Designing a minibinder against a flavodoxin domain-containing protein

Target, a flavodoxin domain-containing protein: MKLWIIYKEGLGFSKLIAEMLQDRLDDYIDVSVGNAKKIDPSFLVEEKFDYLFIGDNINKTIPSVEIQNWLLRFGEISKKKNLIIKAISSYYITLADNQVETSWIEFLQDKVNAEIIYPPILCLKFNLAELVLEDGALELVKEYTNDFIDFLINDVKKKAKNKKLEL

Starting minibinder: MKLSKKQEEAVEEQKESLKKLGRIPELQVEVIFEIFEESVETGIAKSLDDGLEKLEERLKRASKGKPENVKKSIETHIERIREAS

In silico complex, binder last:
Amino acid sequence: MKLWIIYKEGLGFSKLIAEMLQDRLDDYIDVSVGNAKKIDPSFLVEEKFDYLFIGDNINKTIPSVEIQNWLLRFGEISKKKNLIIKAISSYYITLADNQVETSWIEFLQDKVNAEIIYPPILCLKFNLAELVLEDGALELVKEYTNDFIDFLINDVKKKAKNKKLEL
Amino acid sequence: MKLSKKQEEAVEEQKESLKKLGRIPELQVEVIFEIFEESVETGIAKSLDDGLEKLEERLKRASKGKPENVKKSIETHIERIREAS
């Protein structure tokens, strides 16, 4: 099994969170990390992988333009090459308390060729005044990865449904 | 498996030394060492040497793009833990 983490650079910490996710998951699944600006979607489609995490920095209810364009291109190429990934999810770093989960899930369902959309989106708040992630961020990352490991185990055992994440 | 008291002290000492070195984000060093300790305690690491190899790998990955002396320093820090009795 193979997981790719594709992140957008932003206010800082986006790469750090991607690498922390990799460190917590790489005992259970093969994990690669790439910057969306440096990793073309066609490269991932040729790699033949199972799971995709998208990391974003947003202050609105929708994905950034860079990530939208990356996913549009990924969806087009994956459909042409008959790649259907098992699951997609995301994390984002935000300055705001706004909910983005519904708009993000709708975008993923419409644009990405995946069997499952994993609905817990990891939301991390950035404290602009202190230039750090808000207290408890590391525990949220740990809890999220533990839940995702359980999801991976269940997905393997069930040979999971194509549309588990229709919320 | 359980680390000896001397090994636990060496782990803490080397973790704090790597954080002070400032070449890897302190939060990332903290997380990488937490994973090492949990892997040894829970048996995900098959041996101390297996755990230390993964610890070194993760620290070196976190130092990607840094000068070669940073990777050498990581090796020295890991060896100090290995040699604790």

All structures and binding outcomes here are computed predictions, and none has been tested by experiment.

1. Q: With the starting design as the reference, would K54Y help or hurt the interaction with the target? A: Hurt, and badly, in the prediction. In binder helix 3, K54 forms a salt bridge with target D27. Tyrosine cannot supply the positive charge, which may be why the mutant has no reliable modelled placement.

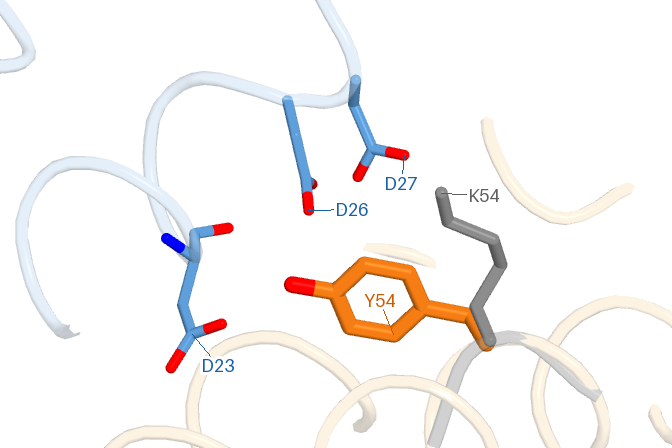
K54Y is overlaid on the reference pose near target D23, D26 and D27, with the old side chain gray, the new one orange and target residues blue. Dashes in these pictures mark polar contacts in a single prediction; the description keeps to bonds found in a majority of the models.

2. Q: Does the I32A and E34S mutant represent an improvement in binding? A: No, a large predicted regression. In binder helix 2, I32 only grazes target D23, while E34 forms salt bridges with target R24 and K142. The mutant sheds hydrophobic bulk and a charge, and its bound arrangement is uncertain. Either substitution could be responsible.

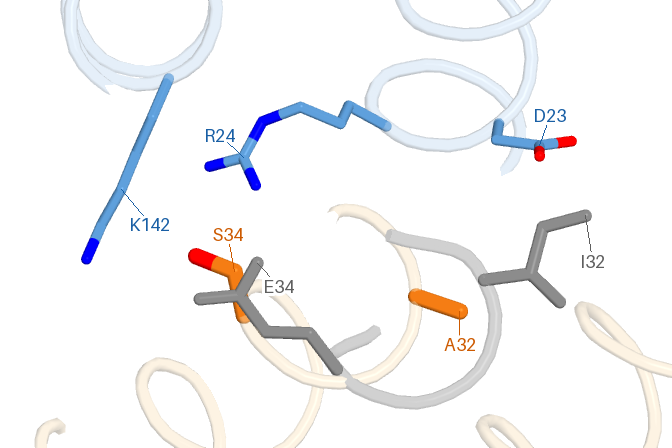
I32A and E34S are shown with target D23, R24 and K142.

3. Q: Is Q28H with I35H affinity-enhancing, affinity-reducing or affinity-neutral? A: Strongly affinity-reducing, as computed. In helix 2, H28 keeps glutamine's contact with target L16 and hydrogen bond to target E19. Where I35 rested against target D23 and R24, H35 hydrogen-bonds to R24, D27 and the D23 backbone. Despite these and other gains, binder P25, V31 and E34 lose contact with target L16, L138 and R24 respectively, which may cost more.

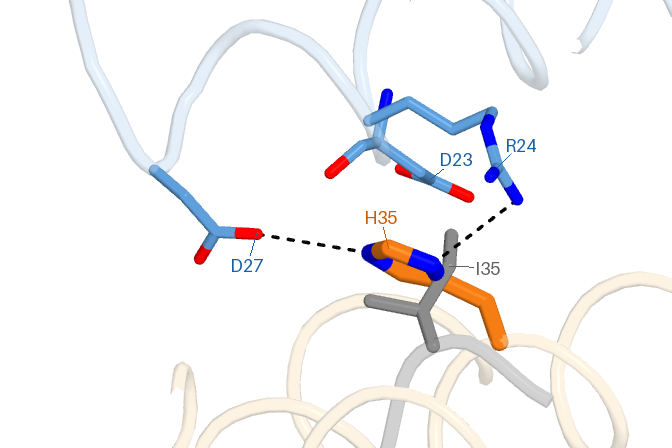
I35H is shown with target D23, R24 and D27.

4. Q: What is your verdict on P25V: a help, a hindrance or neither? A: A major hindrance to predicted binding. P25 lies in a binder loop against target L16. Valine is also hydrophobic, yet the mutant cannot be placed with confidence, suggesting that proline's ring shape or backbone restraint matters.

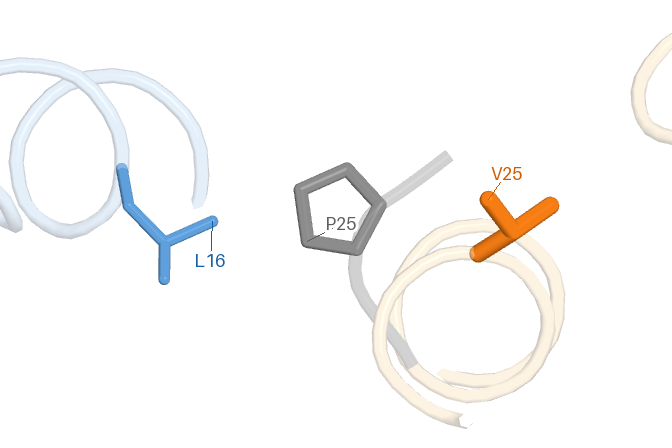
P25V is overlaid on the reference pose beside target L16.

5. Q: Would L27E with E38Q help or hurt? A: Hurt considerably, by the prediction. In helix 2, L27 skims target F13, M20 and L138, and its replacement sets a charge against L138. Q38 gives up glutamate's salt bridge to target K142, and binder V31 loses contact with L138. Both a charge on a hydrophobic patch and a missing ion pair are plausible costs.

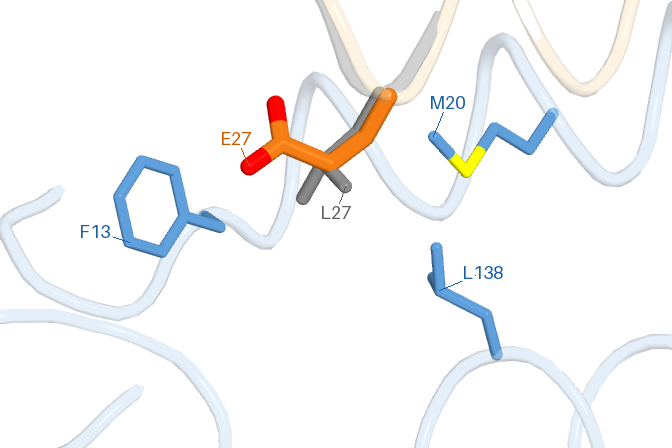
L27E is shown with target F13, M20 and L138.

6. Q: Does E34D with I35E improve binding? A: No, the computed result is a severe regression, with no dependable pose. E34D shortens the acid that reaches target R24 and K142. I35E replaces a hydrophobic contact with a negative charge near target D23. Repulsion is possible, but the two effects cannot be separated.

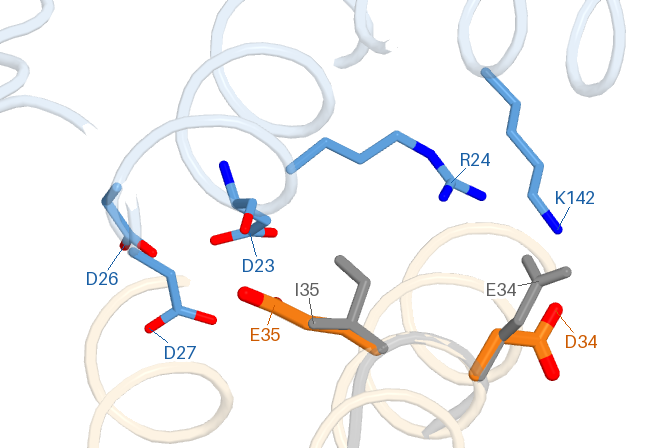
E34D and I35E are overlaid on the reference pose near target D23, R24, D26, D27 and K142.

7. Q: How would you categorise I32N: affinity-enhancing, affinity-reducing or affinity-neutral? A: Sharply affinity-reducing in the model, which settles on no clear binding mode. The faint contact of I32 with target D23 does not explain this. Isoleucine may instead support the binder's own fold, a job for which small, polar asparagine is poorly suited.

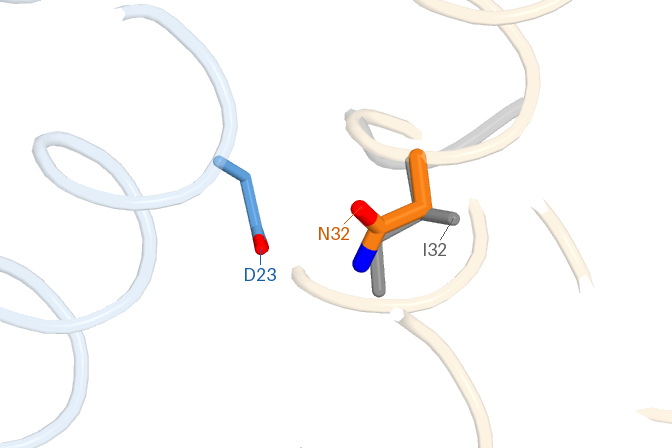
I32N is overlaid on the reference pose beside target D23.

8. Q: Is I32A with E34D a help, a hindrance or neither? A: A large predicted hindrance, leaving the binder's placement unresolved. Unlike mutant 2, this one keeps a negative charge at the position facing target R24 and K142, and that does not rescue it. Suspicion falls on the loss of binder I32, although alanine is not tested alone.

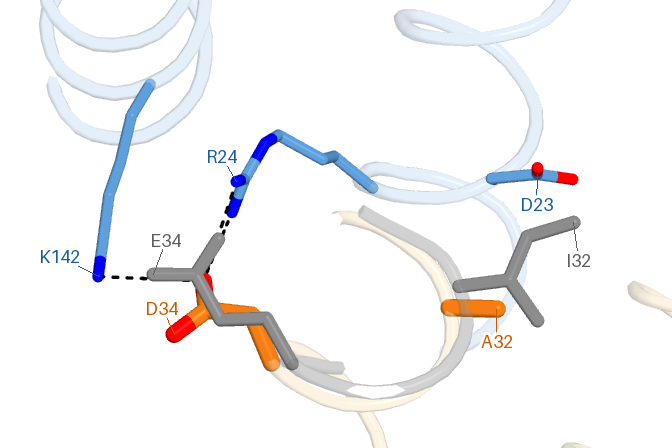
I32A and E34D are shown with target D23, R24 and K142.

9. Q: Would I32K help or hurt the interaction? A: Hurt, in the prediction, though less than I32N. K32 turns a glancing contact with target D23 into packing and a salt bridge, and binder E38 gains a bridge to target R24. However, binder P25 and V31 come away from target L16 and L138. Lysine's long carbon chain may partly stand in for isoleucine, but the new ion pairs apparently do not repay the lost packing.

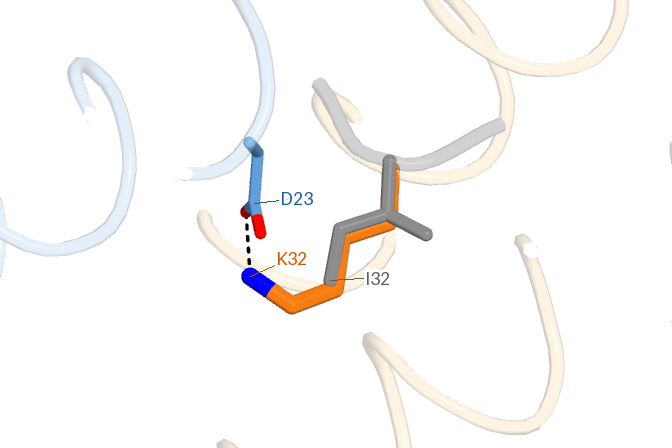
I32K is shown with target D23.

10. Q: Does R61L represent an improvement? A: No, a steep regression in predicted binding. From helix 3, R61 lies against target Q22 and forms salt bridges with target D23 and D26. Leucine offers this acidic patch no counter-charge, a likely reason that no convincing complex emerges.

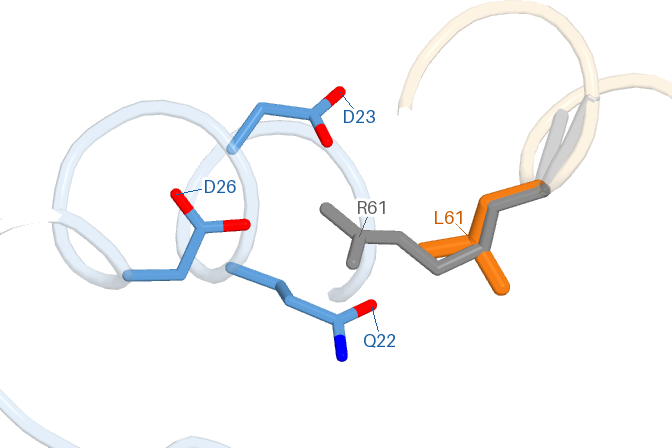
R61L is overlaid on the reference pose near target Q22, D23 and D26.

11. Q: Is I35T affinity-enhancing, affinity-reducing or affinity-neutral? A: Affinity-enhancing, as computed, and the mutant becomes the reference. Isoleucine pressed on target D23 and R24, whereas threonine only brushes them and D27. Binder L27 and Q28 now pack against target M20, and Q28 hydrogen-bonds to D23, although binder E34 and E38 lose their respective bridges to target R24 and K142. A small, neutral side chain may let helix 2 seat better than isoleucine, histidine or glutamate does.

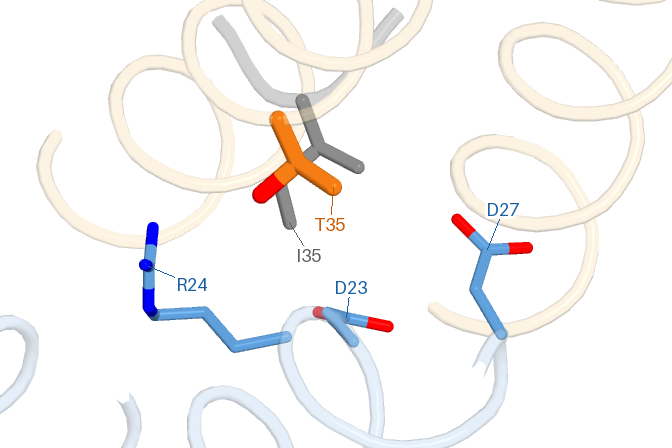
I35T is shown with target D23, R24 and D27.

12. Q: Could you give a verdict on V31L: a help, a hindrance or neither? A: A predicted help, so it joins I35T in the reference. In helix 2, valine already touches target M20, R24 and L138. Leucine keeps these contacts and reaches target K142, while binder T35 gains a hydrogen bond to R24. The longer hydrophobic side chain probably fills the space between the two target helices more fully.

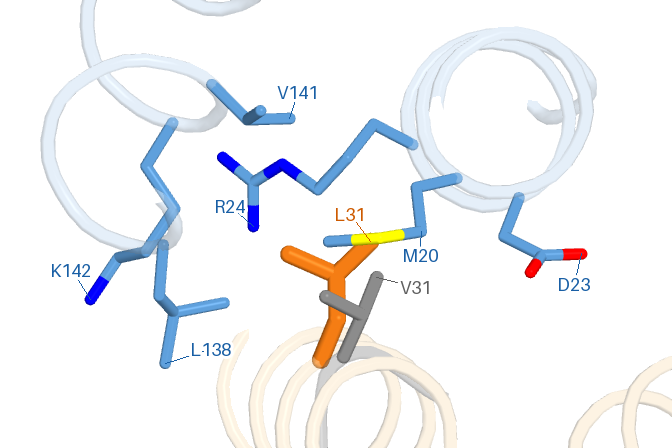
V31L is shown with target M20, D23, R24, L138, V141 and K142.

13. Q: Would E38L help or hurt? A: Hurt greatly, according to the model. In the current reference, E38 forms a salt bridge with target R24, but leucine hardly reaches R24 or target Y28. Binder T35 also loses its hydrogen bond to R24, and binder K54 its bridge to target D26. As with the mutant containing E38Q, this suggests that the position needs an acid.

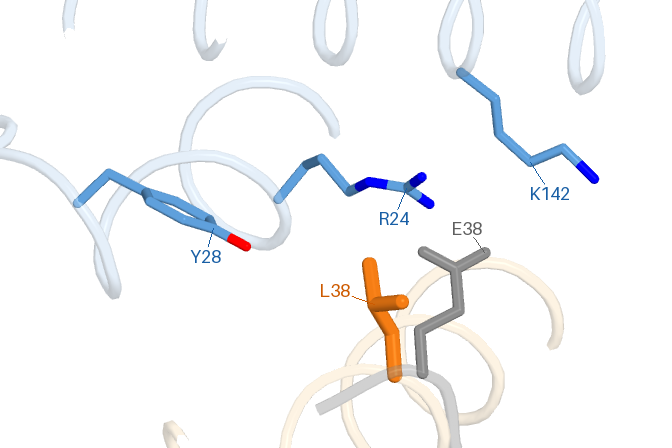
E38L is shown with target R24, Y28 and K142.

14. Q: Does S63A improve binding to the target? A: No; predicted binding is about the same, and the reference keeps serine. Neither side chain makes a lasting target contact from this helix 3 position, so removing the hydroxyl plausibly changes little at the interface.

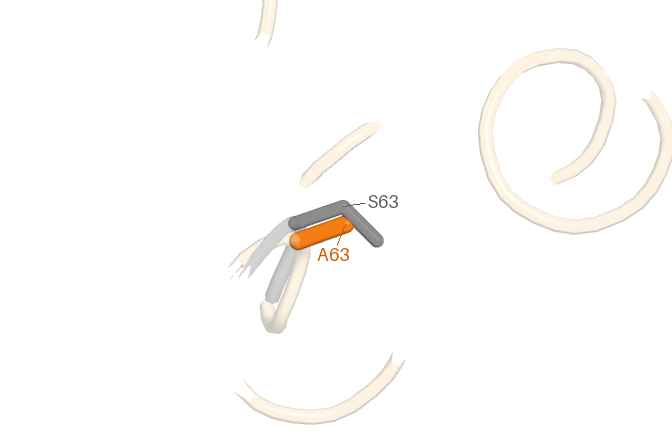
S63A is shown with no target residue close enough to be drawn.

15. Q: How would you categorise P25A with E34S: affinity-enhancing, affinity-reducing or affinity-neutral? A: Heavily affinity-reducing in the prediction, with no trustworthy pose. The loop loses the proline that meets target L16. Serine removes E34's unfavorable closeness to target E139, but also its salt bridge to target K142. The result echoes mutants 2 and 4 without isolating either substitution.

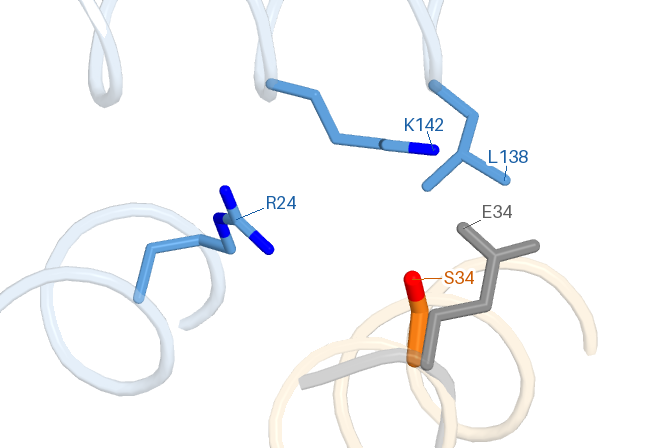
E34S is overlaid on the reference pose near target R24, L138 and K142.

16. Q: Is Q28T with E30D a help, a hindrance or neither? A: A serious hindrance, as modelled. In helix 2, Q28 lies against target L16 and M20 and hydrogen-bonds to target E19 and D23, while E30 rests on target L138. Both replacements are shorter and less favorable in a helix. Lost reach is a possible cause, but the mutant's structure on the target is too uncertain to show it.

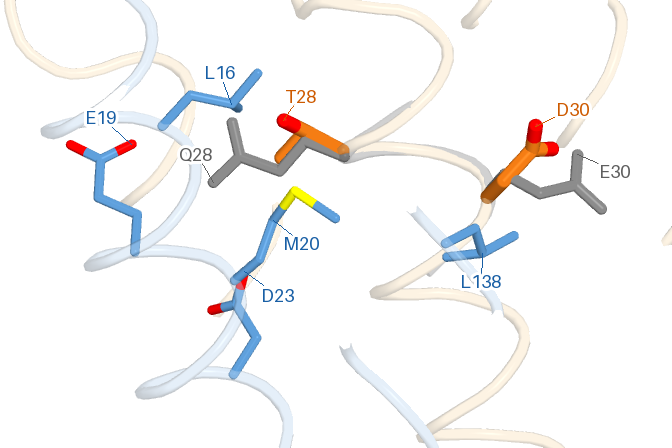
Q28T and E30D are overlaid on the reference pose near target L16, E19, M20, D23 and L138.

17. Q: Would L31W with E34W help or hurt? A: Hurt, by a wide predicted margin. W31 keeps leucine's partners, adds target V141 and T145, and hydrogen-bonds to the backbone of target M20. W34 lies against target R24 and K142 but cannot keep the salt bridge. Meanwhile, binder Q28 loses its hold on M20 and target D23, and binder I32 also leaves D23. The bulky rings may gain local contact by displacing the rest of the helix.

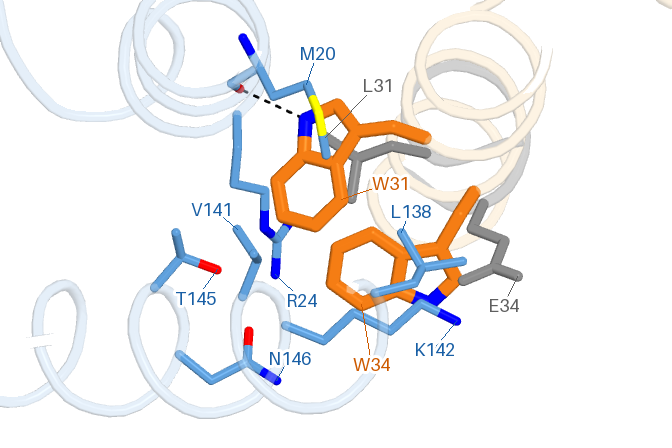
L31W and E34W are shown with target M20, R24, L138, V141, K142, T145 and N146.

18. Q: Does Q28R with E34D represent an improvement? A: Yes, a predicted improvement, and both substitutions enter the reference. R28 keeps the packing against target L16 and M20, adds packing against target E19, and replaces hydrogen bonds with salt bridges to E19 and target D23. D34 still pairs with target K142 without sitting close to target E139, and binder E38 gains a bridge to K142. Better charge matching is the likely cause, though neither substitution can take the credit alone.

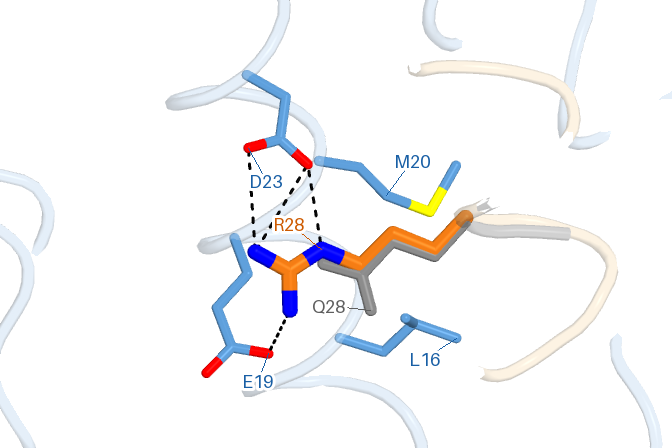
Q28R is shown with target L16, E19, M20 and D23.

The best design carries Q28R, V31L, E34D and I35T. Its interface is modelled with confidence, and it is predicted to bind far better than the starting design.

Final minibinder: MKLSKKQEEAVEEQKESLKKLGRIPELRVELIFDTFEESVETGIAKSLDDGLEKLEERLKRASKGKPENVKKSIETHIERIREAS

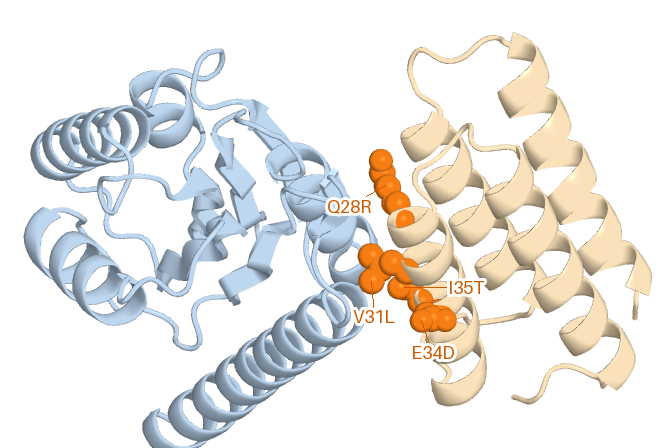
The final complex is shown with the target pale blue, the binder pale orange and the side chains that differ from the start as orange spheres.

The predictions favor a binder that covers the target's hydrophobic L16, M20 and L138 and matches the charges around them. Helix 2 does much of this, with leucines at 27 and 31 for packing and a small, neutral threonine at 35 beside target R24. The best combination adds a long, positive side chain at 28 for target E19 and D23, a short acid at 34 for target K142, and glutamate at 38 for target R24 and K142. Binder P25 and I32 are worth keeping despite their modest contacts. In helix 3, the positive K54, R58 and R61 meet the target's acidic D23, D26 and D27, while binder loop residue I44 rests on target D27 and Y28; R58 and I44 are not tested by substitution.

The predictions disfavor removing the charge at binder position 38, 54 or 61, or making position 32 polar. Evidence from paired substitutions also argues, less directly, against an uncharged residue at 34, acids at 27 or 35, shorter side chains at 28 and 30, and bulky rings along this face of helix 2. New contacts alone are a poor guide, so judge each substitution by what it does to the whole modelled interface.